The target is the bacterial large ribosomal subunit protein uL24.

Target sequence: MAEQTKYQVKCKLVKGDEVVVLTGKSKGETGKIDRVSRKSGKVYVGGVNLAKRHTRPGTTSEEGGILDKAMPLDISNVALVDPKTKKPTRVGYKLQDGKKVRFAKASGTVLS

Starting binder: PSLDDYINMLINIIIDIRTLIKMFDYFYKSEENHKKEMIEIVKDLKEDFKMARDVLDEIEKLLQQ

This is the structural model for those sequences.
Amino acid sequence: MAEQTKYQVKCKLVKGDEVVVLTGKSKGETGKIDRVSRKSGKVYVGGVNLAKRHTRPGTTSEEGGILDKAMPLDISNVALVDPKTKKPTRVGYKLQDGKKVRFAKASGTVLS
Amino acid sequence: PSLDDYINMLINIIIDIRTLIKMFDYFYKSEENHKKEMIEIVKDLKEDFKMARDVLDEIEKLLQQ
């Protein structure tokens, strides 16, 4: 039998979660998670941490120039936005109808 | 659990500690009073540090086998 999970602290953020950036250039910005890469410890948040990137003009558009590209953030740089309090909060787990569900710890709101 | 399992547990605890410290600083530097939230973060930090200590104790046991 595998050992109990009493020492497990896992990233509980998933695609679609509303998050706020806690530090850095994008501090205070919010958005929904587009992708979580647990192997690299990075997260992509829609509309956040954009970097300008040159595109080649002439092949697809006369406006080739600079387009914004979302750059990854460290998972530790973001926190869930509680849907009721609208403040940074932690994700917890609890049993609901025999199933383990995620919830926002500040308000107790169940997350999907 | 293997040594690799304990190392991964420790890595994940450290990531959580970094998040908690950043959350604490975020609330501390806001213009509004977030004392309740900050107290909860300190409690969570204490739990994470205790868990990290416990994982290190388990690693030590494995190394002494």

All structures and outcomes here come from computer predictions, and none has been tested by experiment.

## Design 1

What happens when the binder has glutamate in place of Asp5, which has no steady target contact, and asparagine in place of Asn-sized loop neighbour His34, which packs against target Lys87?

The design comes out ahead in the prediction, and both substitutions are kept. Asn34 hydrogen-bonds to Lys87, which also gains contacts with binder Phe27 and Glu32. Glu5 makes no contact, so better pairing with the lysine is the likelier cause.

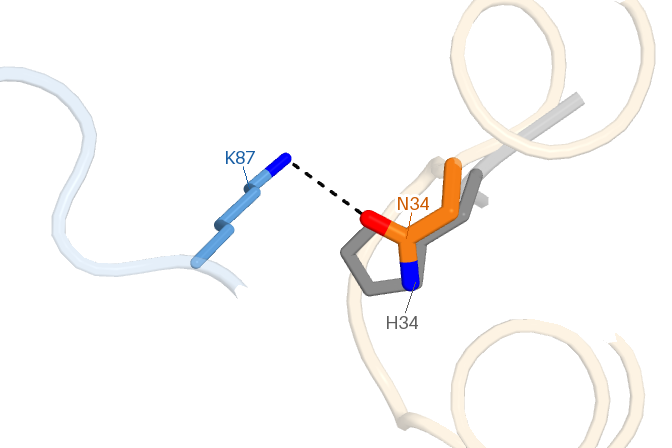
Asparagine in place of His34 beside target Lys87, with the old side chain gray, the new one orange and target residues blue. Each close-up shows one of several predicted models, with close polar atoms joined by dashes; the text goes by what most predictions agree on, which may be fewer bonds.

## Design 2

How does the binder fare with tyrosine in place of Pro1 and Asn34, methionine in place of Ile13 and leucine in place of Phe27? On the target, Pro1 touches Gln4, Ile13 grazes Tyr7 and Val9, Phe27 packs on Lys87 and Pro88, and Asn34 bonds to Lys87.

It scores far below the best design so far. Tyr1 and Met13 make no steady contact, Leu27 keeps only Pro88, and Tyr34 merely rests against Lys87. Binder Glu32 loses its salt bridge too, suggesting a looser hold on that lysine.

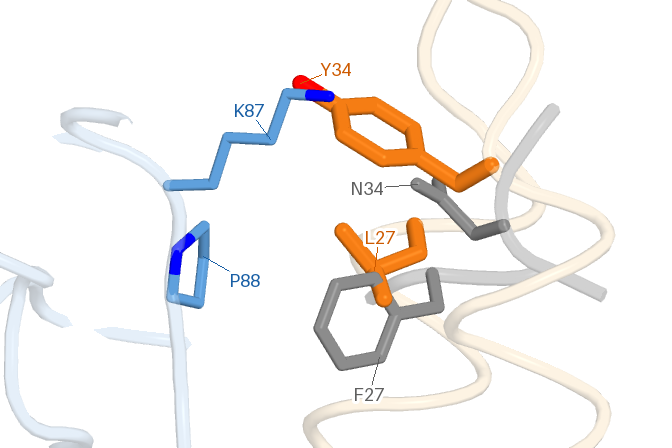
Leucine in place of Phe27 and tyrosine in place of Asn34, with target Lys87 and Pro88.

## Design 3

What about histidine in place of Tyr26, leucine in place of Lys29, lysine in place of Glu32 and glutamine in place of Glu37? Tyr26 covers target Val20, Leu22, Lys27 and Pro88, Lys29 brushes Lys27, and both glutamates pair with Lys87.

Binding is predicted to weaken sharply, and no reliable pose emerges. Shrinking the aromatic ring and removing the acids around Lys87 are both plausible causes.

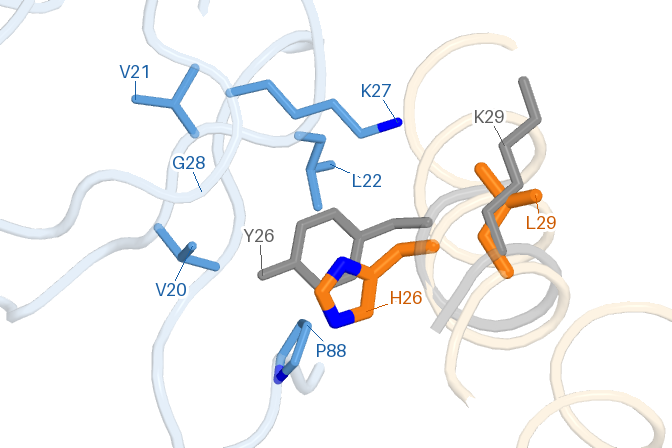
Histidine in place of Tyr26 and leucine in place of Lys29, with target Val20, Leu22, Lys27 and Pro88.

## Design 4

Binder Lys29 skims target Lys27, and Glu58 skims target Tyr7. What follows from serine in place of Lys29 and lysine in place of Glu58?

The model finds this design more likely to bind, and both substitutions carry forward. Ser29 still only skims Lys27, and Lys58 has no steady contact. Binder Ile7, Asn8 and Ile11 now meet Tyr7, while Met9 leaves it. Removing a positive charge near Lys27 may help.

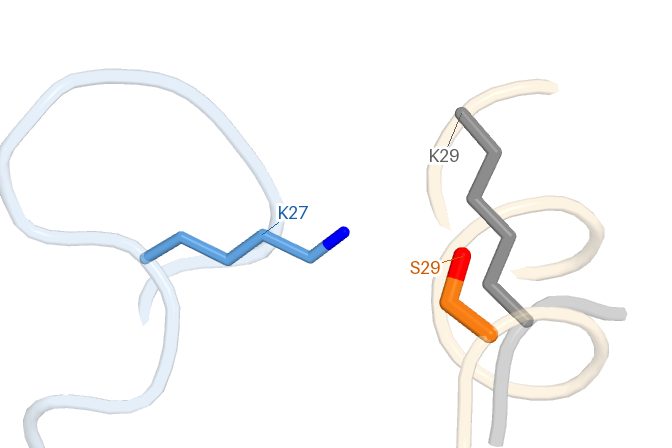
Serine in place of Lys29, with target Lys27.

## Design 5

How do tryptophan in place of Asp4, asparagine in place of Asp25, lysine in place of Glu32 and glutamate in place of Asn33 compare? Asp4 hydrogen-bonds to target Tyr7, Asp25 and Glu32 form salt bridges with target Lys27 and Lys87 respectively, and Asn33 grazes Lys87.

The design comes out behind in the prediction. Trp4 packs on Tyr7 and the Glu33 backbone bonds to Lys87, but the salt bridges vanish, which probably outweighs those contacts.

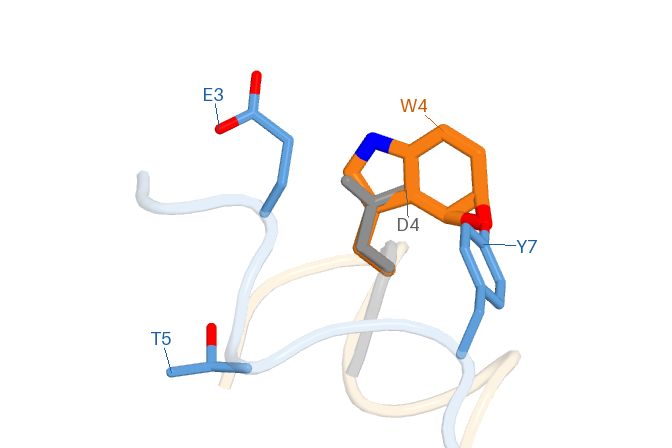
Tryptophan in place of Asp4, with target Glu3, Thr5 and Tyr7.

## Design 6

In the binder's first helix, Leu20 lies against target Arg90, and Met23 sits among target Leu22, Ala79, Pro88, Thr89 and Arg90. What do asparagine in place of Leu20 and tryptophan in place of Met23 do?

They are predicted to weaken binding greatly. Asn20 hardly reaches Arg90, Trp23 loses Leu22, and the binder shifts. The rigid ring may be too bulky for this site.

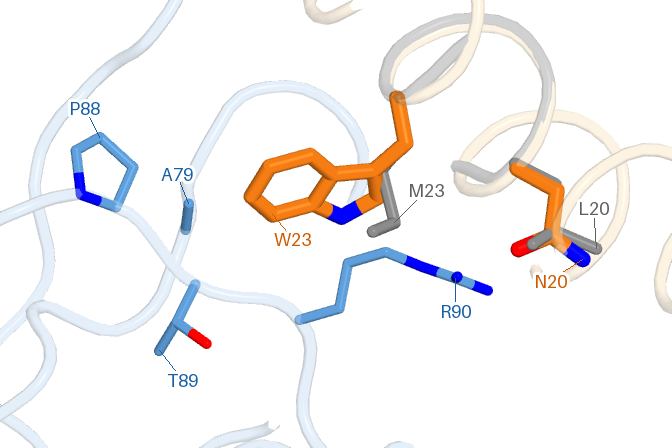
Tryptophan in place of Met23 and asparagine in place of Leu20, with target Ala79, Pro88, Thr89 and Arg90 and the old binder laid onto the new pose.

## Design 7

What comes of serine in place of Asn8, phenylalanine in place of Leu20, glycine in place of Tyr26 and proline in place of Asp44? Asn8 touches target Tyr7, Leu20 and Asp44 engage target Arg90, and Tyr26 covers the patch around target Leu22.

By the model, the design is far less likely to bind, and its placement is uncertain. Glycine removes a broad packing surface and proline removes an acid, and either could destabilize its helix.

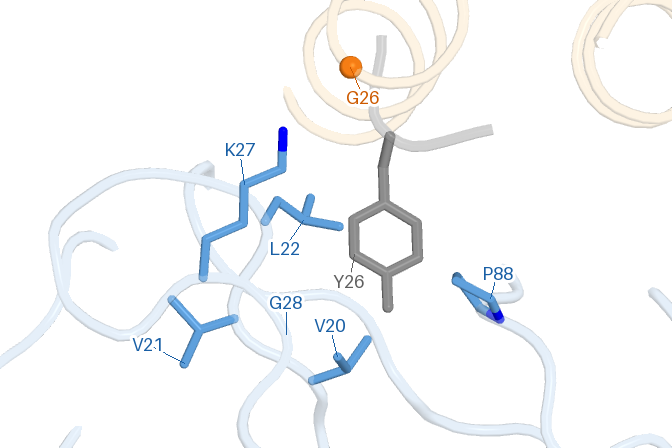
Glycine in place of Tyr26, with target Val20, Leu22, Lys27 and Pro88.

## Design 8

Binder Ile15 packs on target Val9, and Leu20 on target Arg90. What is the effect of leucine in place of Ile15 and glutamine in place of Leu20?

The result scores below the best design so far. Leu15 adds target Ser76 and Gln20 hydrogen-bonds to Arg90, but binder Asn12 leaves Val9 and Asp25 loses target Lys27. The arginine's hydrocarbon stem may prefer a nonpolar neighbour.

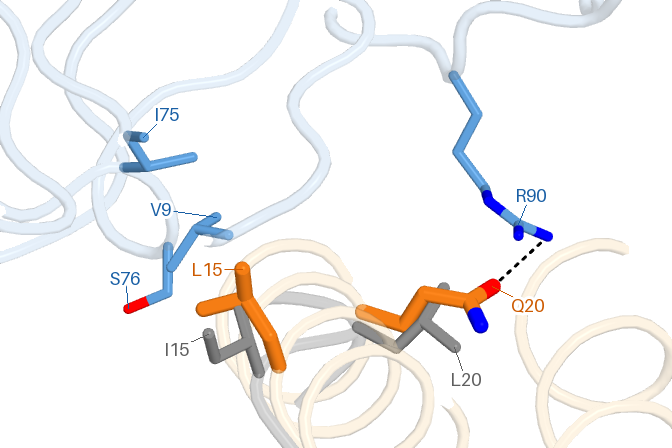
Leucine in place of Ile15 and glutamine in place of Leu20, with target Val9, Ile75, Ser76 and Arg90.

## Design 9

And glutamate in place of Ile7, which touches target Tyr7, together with methionine in place of Leu20, beside target Arg90?

The prediction is about level, so neither is kept. Glu7 packs on Tyr7 and hydrogen-bonds to it, while Met20 preserves the Arg90 contact. Methionine seems a reasonable nonpolar stand-in.

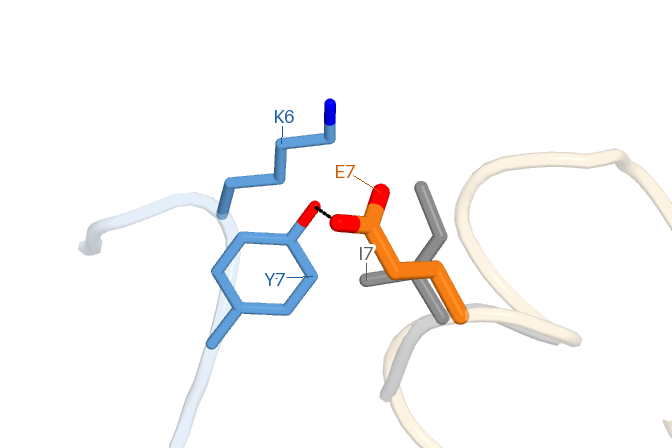
Glutamate in place of Ile7, with target Lys6 and Tyr7.

## Design 10

Binder Phe27 lies over target Lys87 and Pro88, and Glu37, in the second helix, pairs with Lys87. How do isoleucine in place of Phe27 and leucine in place of Glu37 fare?

They come out far behind in the prediction. Ile27 loses steady contact, Leu37 only grazes those residues, and binder Asn34 loses its hydrogen bond. This target loop appears to need a flat ring, a countercharge or both.

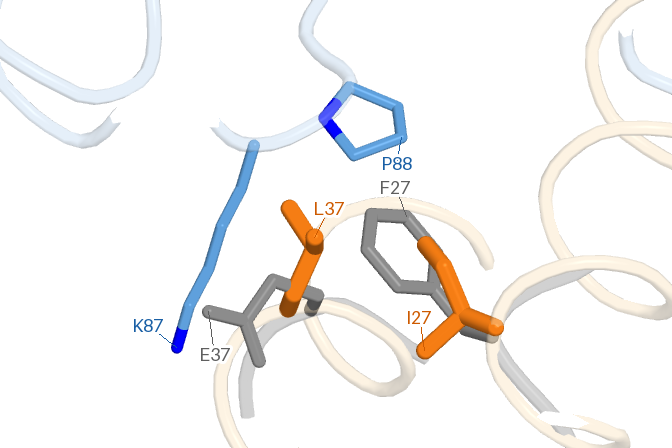
Isoleucine in place of Phe27 and leucine in place of Glu37, with target Lys87 and Pro88.

## Design 11

What happens with valine in place of Ile7, glutamate in place of Asp16, phenylalanine in place of Arg18 and leucine in place of Phe27? On the target, Ile7 touches Tyr7, Asp16 pairs with Arg90, Arg18 brushes Asp74 and Ser76, and Phe27 covers Lys87 and Pro88.

Predicted binding weakens greatly. Val7 and Glu16 keep their partners, and Phe18 brushes only Ser76. Leu27 again misses Lys87, so the lost ring is a suspect, though its effect is never isolated.

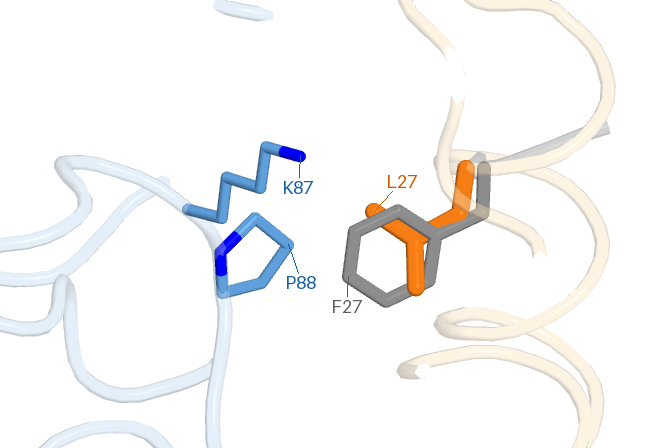
Leucine in place of Phe27, with target Lys87 and Pro88.

## Design 12

What about aspartate in place of Glu5, which has no steady contact, and valine in place of Ile15, which rests on target Val9?

The design scores about the same as the best so far and is not adopted. Asp5 stays clear of the target and Val15 still reaches Val9, so a smaller branched side chain apparently suffices.

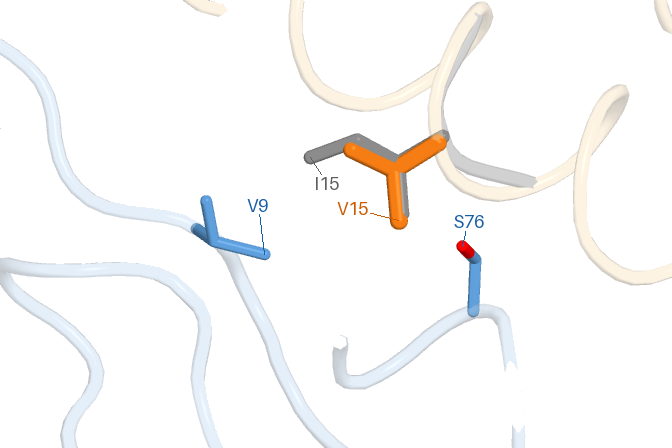
Valine in place of Ile15, with target Val9 and Ser76.

## Design 13

Binder Asp4 hydrogen-bonds to target Tyr7, and Met23 nestles between target Leu22, Ala79 and the Pro88–Arg90 stretch. What do threonine in place of Asp4 and glutamate in place of Met23 bring?

The model rates binding far less likely and finds no dependable pose. Burying a charge in that largely nonpolar site is the likelier problem.

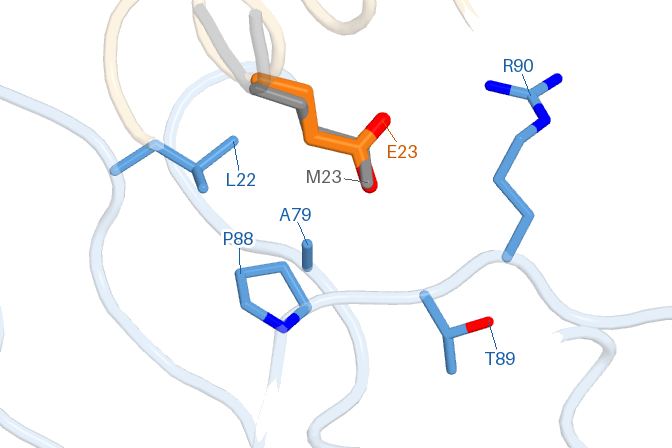
Glutamate in place of Met23, with target Leu22, Ala79, Pro88, Thr89 and Arg90.

## Design 14

How does the binder do with arginine in place of Asn12, lysine in place of Ile15 and Glu32, and asparagine in place of Arg18? Asn12 bonds to the target backbone at Gln8 and Lys10, Ile15 touches target Val9, Arg18 grazes target Asp74 and Ser76, and Glu32 pairs with target Lys87.

It falls far behind in the prediction. Asn18 bonds to Ser76, but Arg12 only packs on Val9, Lys15 leaves Val9, and Lys32 loses Lys87. Lost anchors and added positive charge against a lysine-rich target may both contribute.

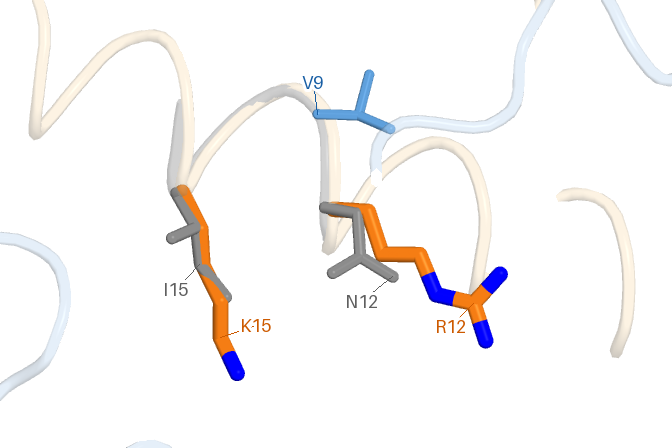
Arginine in place of Asn12 and lysine in place of Ile15, with target Val9 and the old binder laid onto the new pose.

## Design 15

What follows from methionine in place of Pro1, isoleucine in place of Met9, arginine in place of Ile11 and glutamate in place of Met51? Of these, only Ile11 steadily touches the target, at Tyr7.

The substitutions are predicted to strengthen binding, and all are kept. Arg11 packs on Tyr7, while the others make no steady contact. Binder Asn12 trades target Gln8 and Val9 for packing and a hydrogen bond with Tyr7. Arginine's flat, charged tip may suit the aromatic ring.

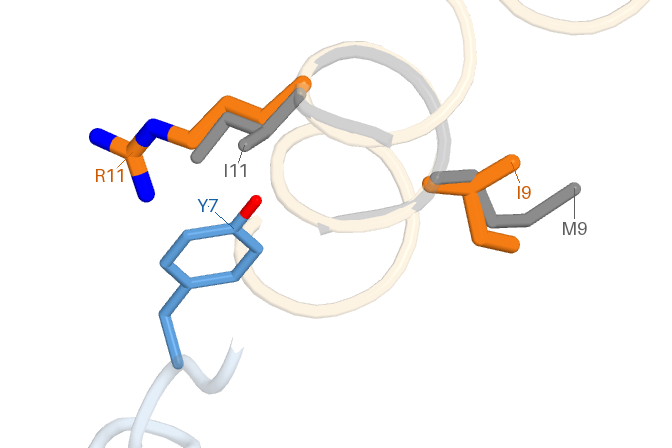
Arginine in place of Ile11 and isoleucine in place of Met9, with target Tyr7.

## Design 16

What about aspartate in place of Glu5, isoleucine in place of Arg11, lysine in place of Arg18 and methionine in place of Glu51? Arg11 lies against target Tyr7, Arg18 skims target Ser76, and neither glutamate makes steady contact.

This scores below the best design so far. Met51 reaches target Tyr7 and Val9, but binder Ile11, Asn8 and Asn12 all lose Tyr7. The previous arrangement around that ring seems preferable.

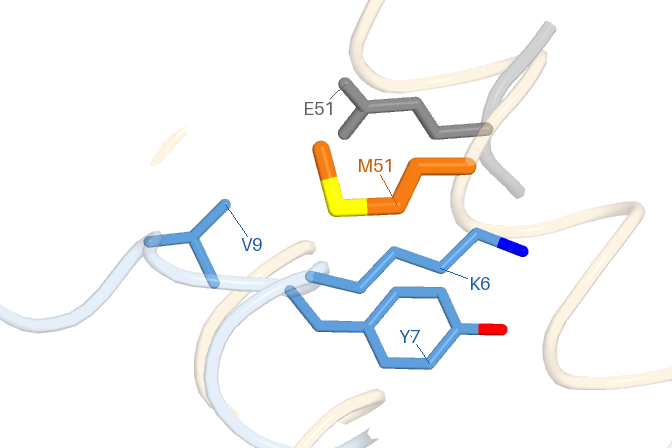
Methionine in place of Glu51, with target Lys6, Tyr7 and Val9.

## Design 17

Binder Met23 spans the site from target Leu22 to Arg90, and Glu37 pairs with target Lys87. How do isoleucine in place of Met23 and tryptophan in place of Glu37 compare?

The design is much less likely to bind, by the model. Ile23 retains only Leu22 and Ala79, while Trp37 packs on target Thr85, Lys87 and Ala106. That packing apparently cannot replace methionine's reach and the salt bridge.

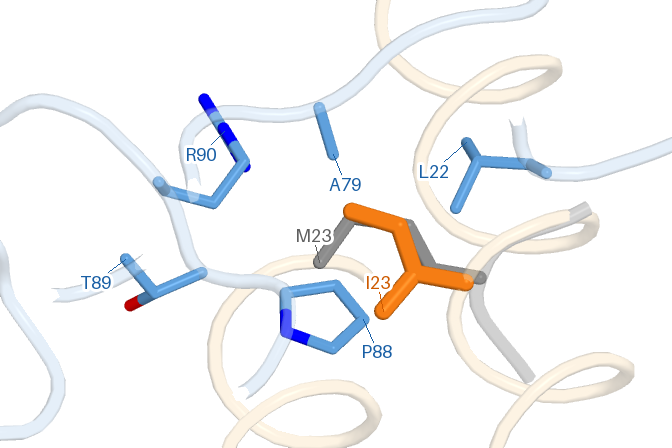
Isoleucine in place of Met23, with target Leu22, Ala79, Pro88, Thr89 and Arg90.

## Design 18

What happens with isoleucine in place of Arg11, beside target Tyr7, and methionine in place of Glu37, which pairs with target Lys87?

The prediction puts it behind. Both new residues pack on the old partners, but the salt bridge disappears and binder Asn12 again leaves Tyr7. Either loss could explain the drop.

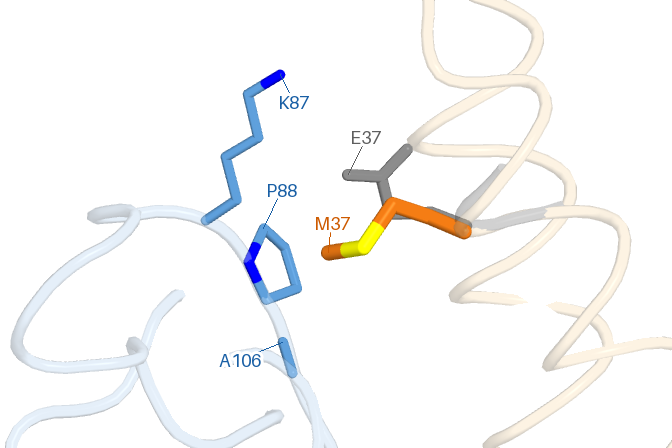
Methionine in place of Glu37, with target Lys87, Pro88 and Ala106.

## Design 19

How do valine in place of Glu5, methionine in place of Asn12, threonine in place of Arg18 and histidine in place of Lys22 fare? Glu5 has no steady contact. On the target, Asn12 bonds to Tyr7 and the Lys10 backbone, Arg18 skims Ser76, and Lys22 packs on Leu22 and Thr23 while bonding to Ser76 and Asn77.

They score far below the best design so far. Val5 grazes Tyr7, Thr18 packs on Ser76, and His22 keeps similar partners. Met12 packs on Val9 and Lys10 without hydrogen bonds, and binder Arg11 leaves Tyr7, so losing the asparagine is a plausible cause.

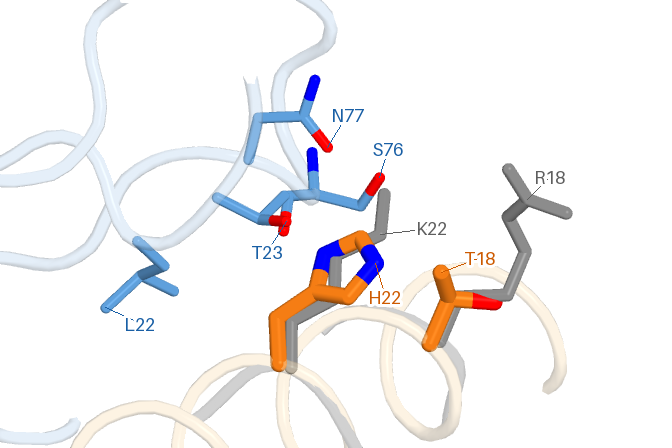
Histidine in place of Lys22 and threonine in place of Arg18, with target Leu22, Thr23, Ser76 and Asn77.

## The overall best

Design 15, which includes the substitutions of designs 1 and 4, is the best overall. It comes out far ahead of the starting binder in the prediction, with a confidently modelled interface.

Final binder: MSLDEYINILRNIIIDIRTLIKMFDYFYSSEENNKKEMIEIVKDLKEDFKEARDVLDKIEKLLQQ

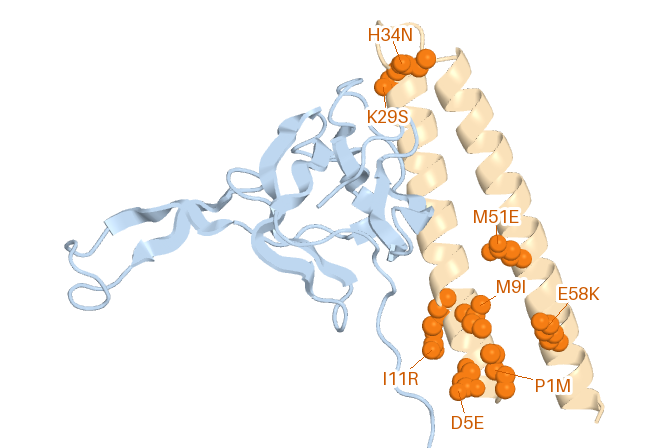
The whole final complex, with the target pale blue, the binder pale orange and side chains that differ from the start as orange spheres.

## What the target wants

Because the substitutions come in groups, preferences at single positions are inferences. At the centre, the predictions favor long, flexible, nonpolar Met23 and aromatic Tyr26 and Phe27 against the target surface around Leu22 and Pro88. Binder Lys22 is present in every leading design, bonding to target Ser76 and Asn77.

Around this core, they favor partners for the target's positive charges. Binder Glu32, Glu37 and Asn34 surround target Lys87, and small, polar Ser29 bonds to target Lys27 in the final model. Target Arg90 pairs with binder Asp16 and Asp44 and packs against leucine or methionine at position 20. Near target Tyr7, Val9 and Lys10, the predictions favor Arg11, hydrogen-bonding Asn12 and isoleucine or valine at position 15.

They disfavor charged, bulky or branched replacements for Met23, loss of either aromatic ring, removal or reversal of the acids near target Lys87, and long side chains in place of Asn12.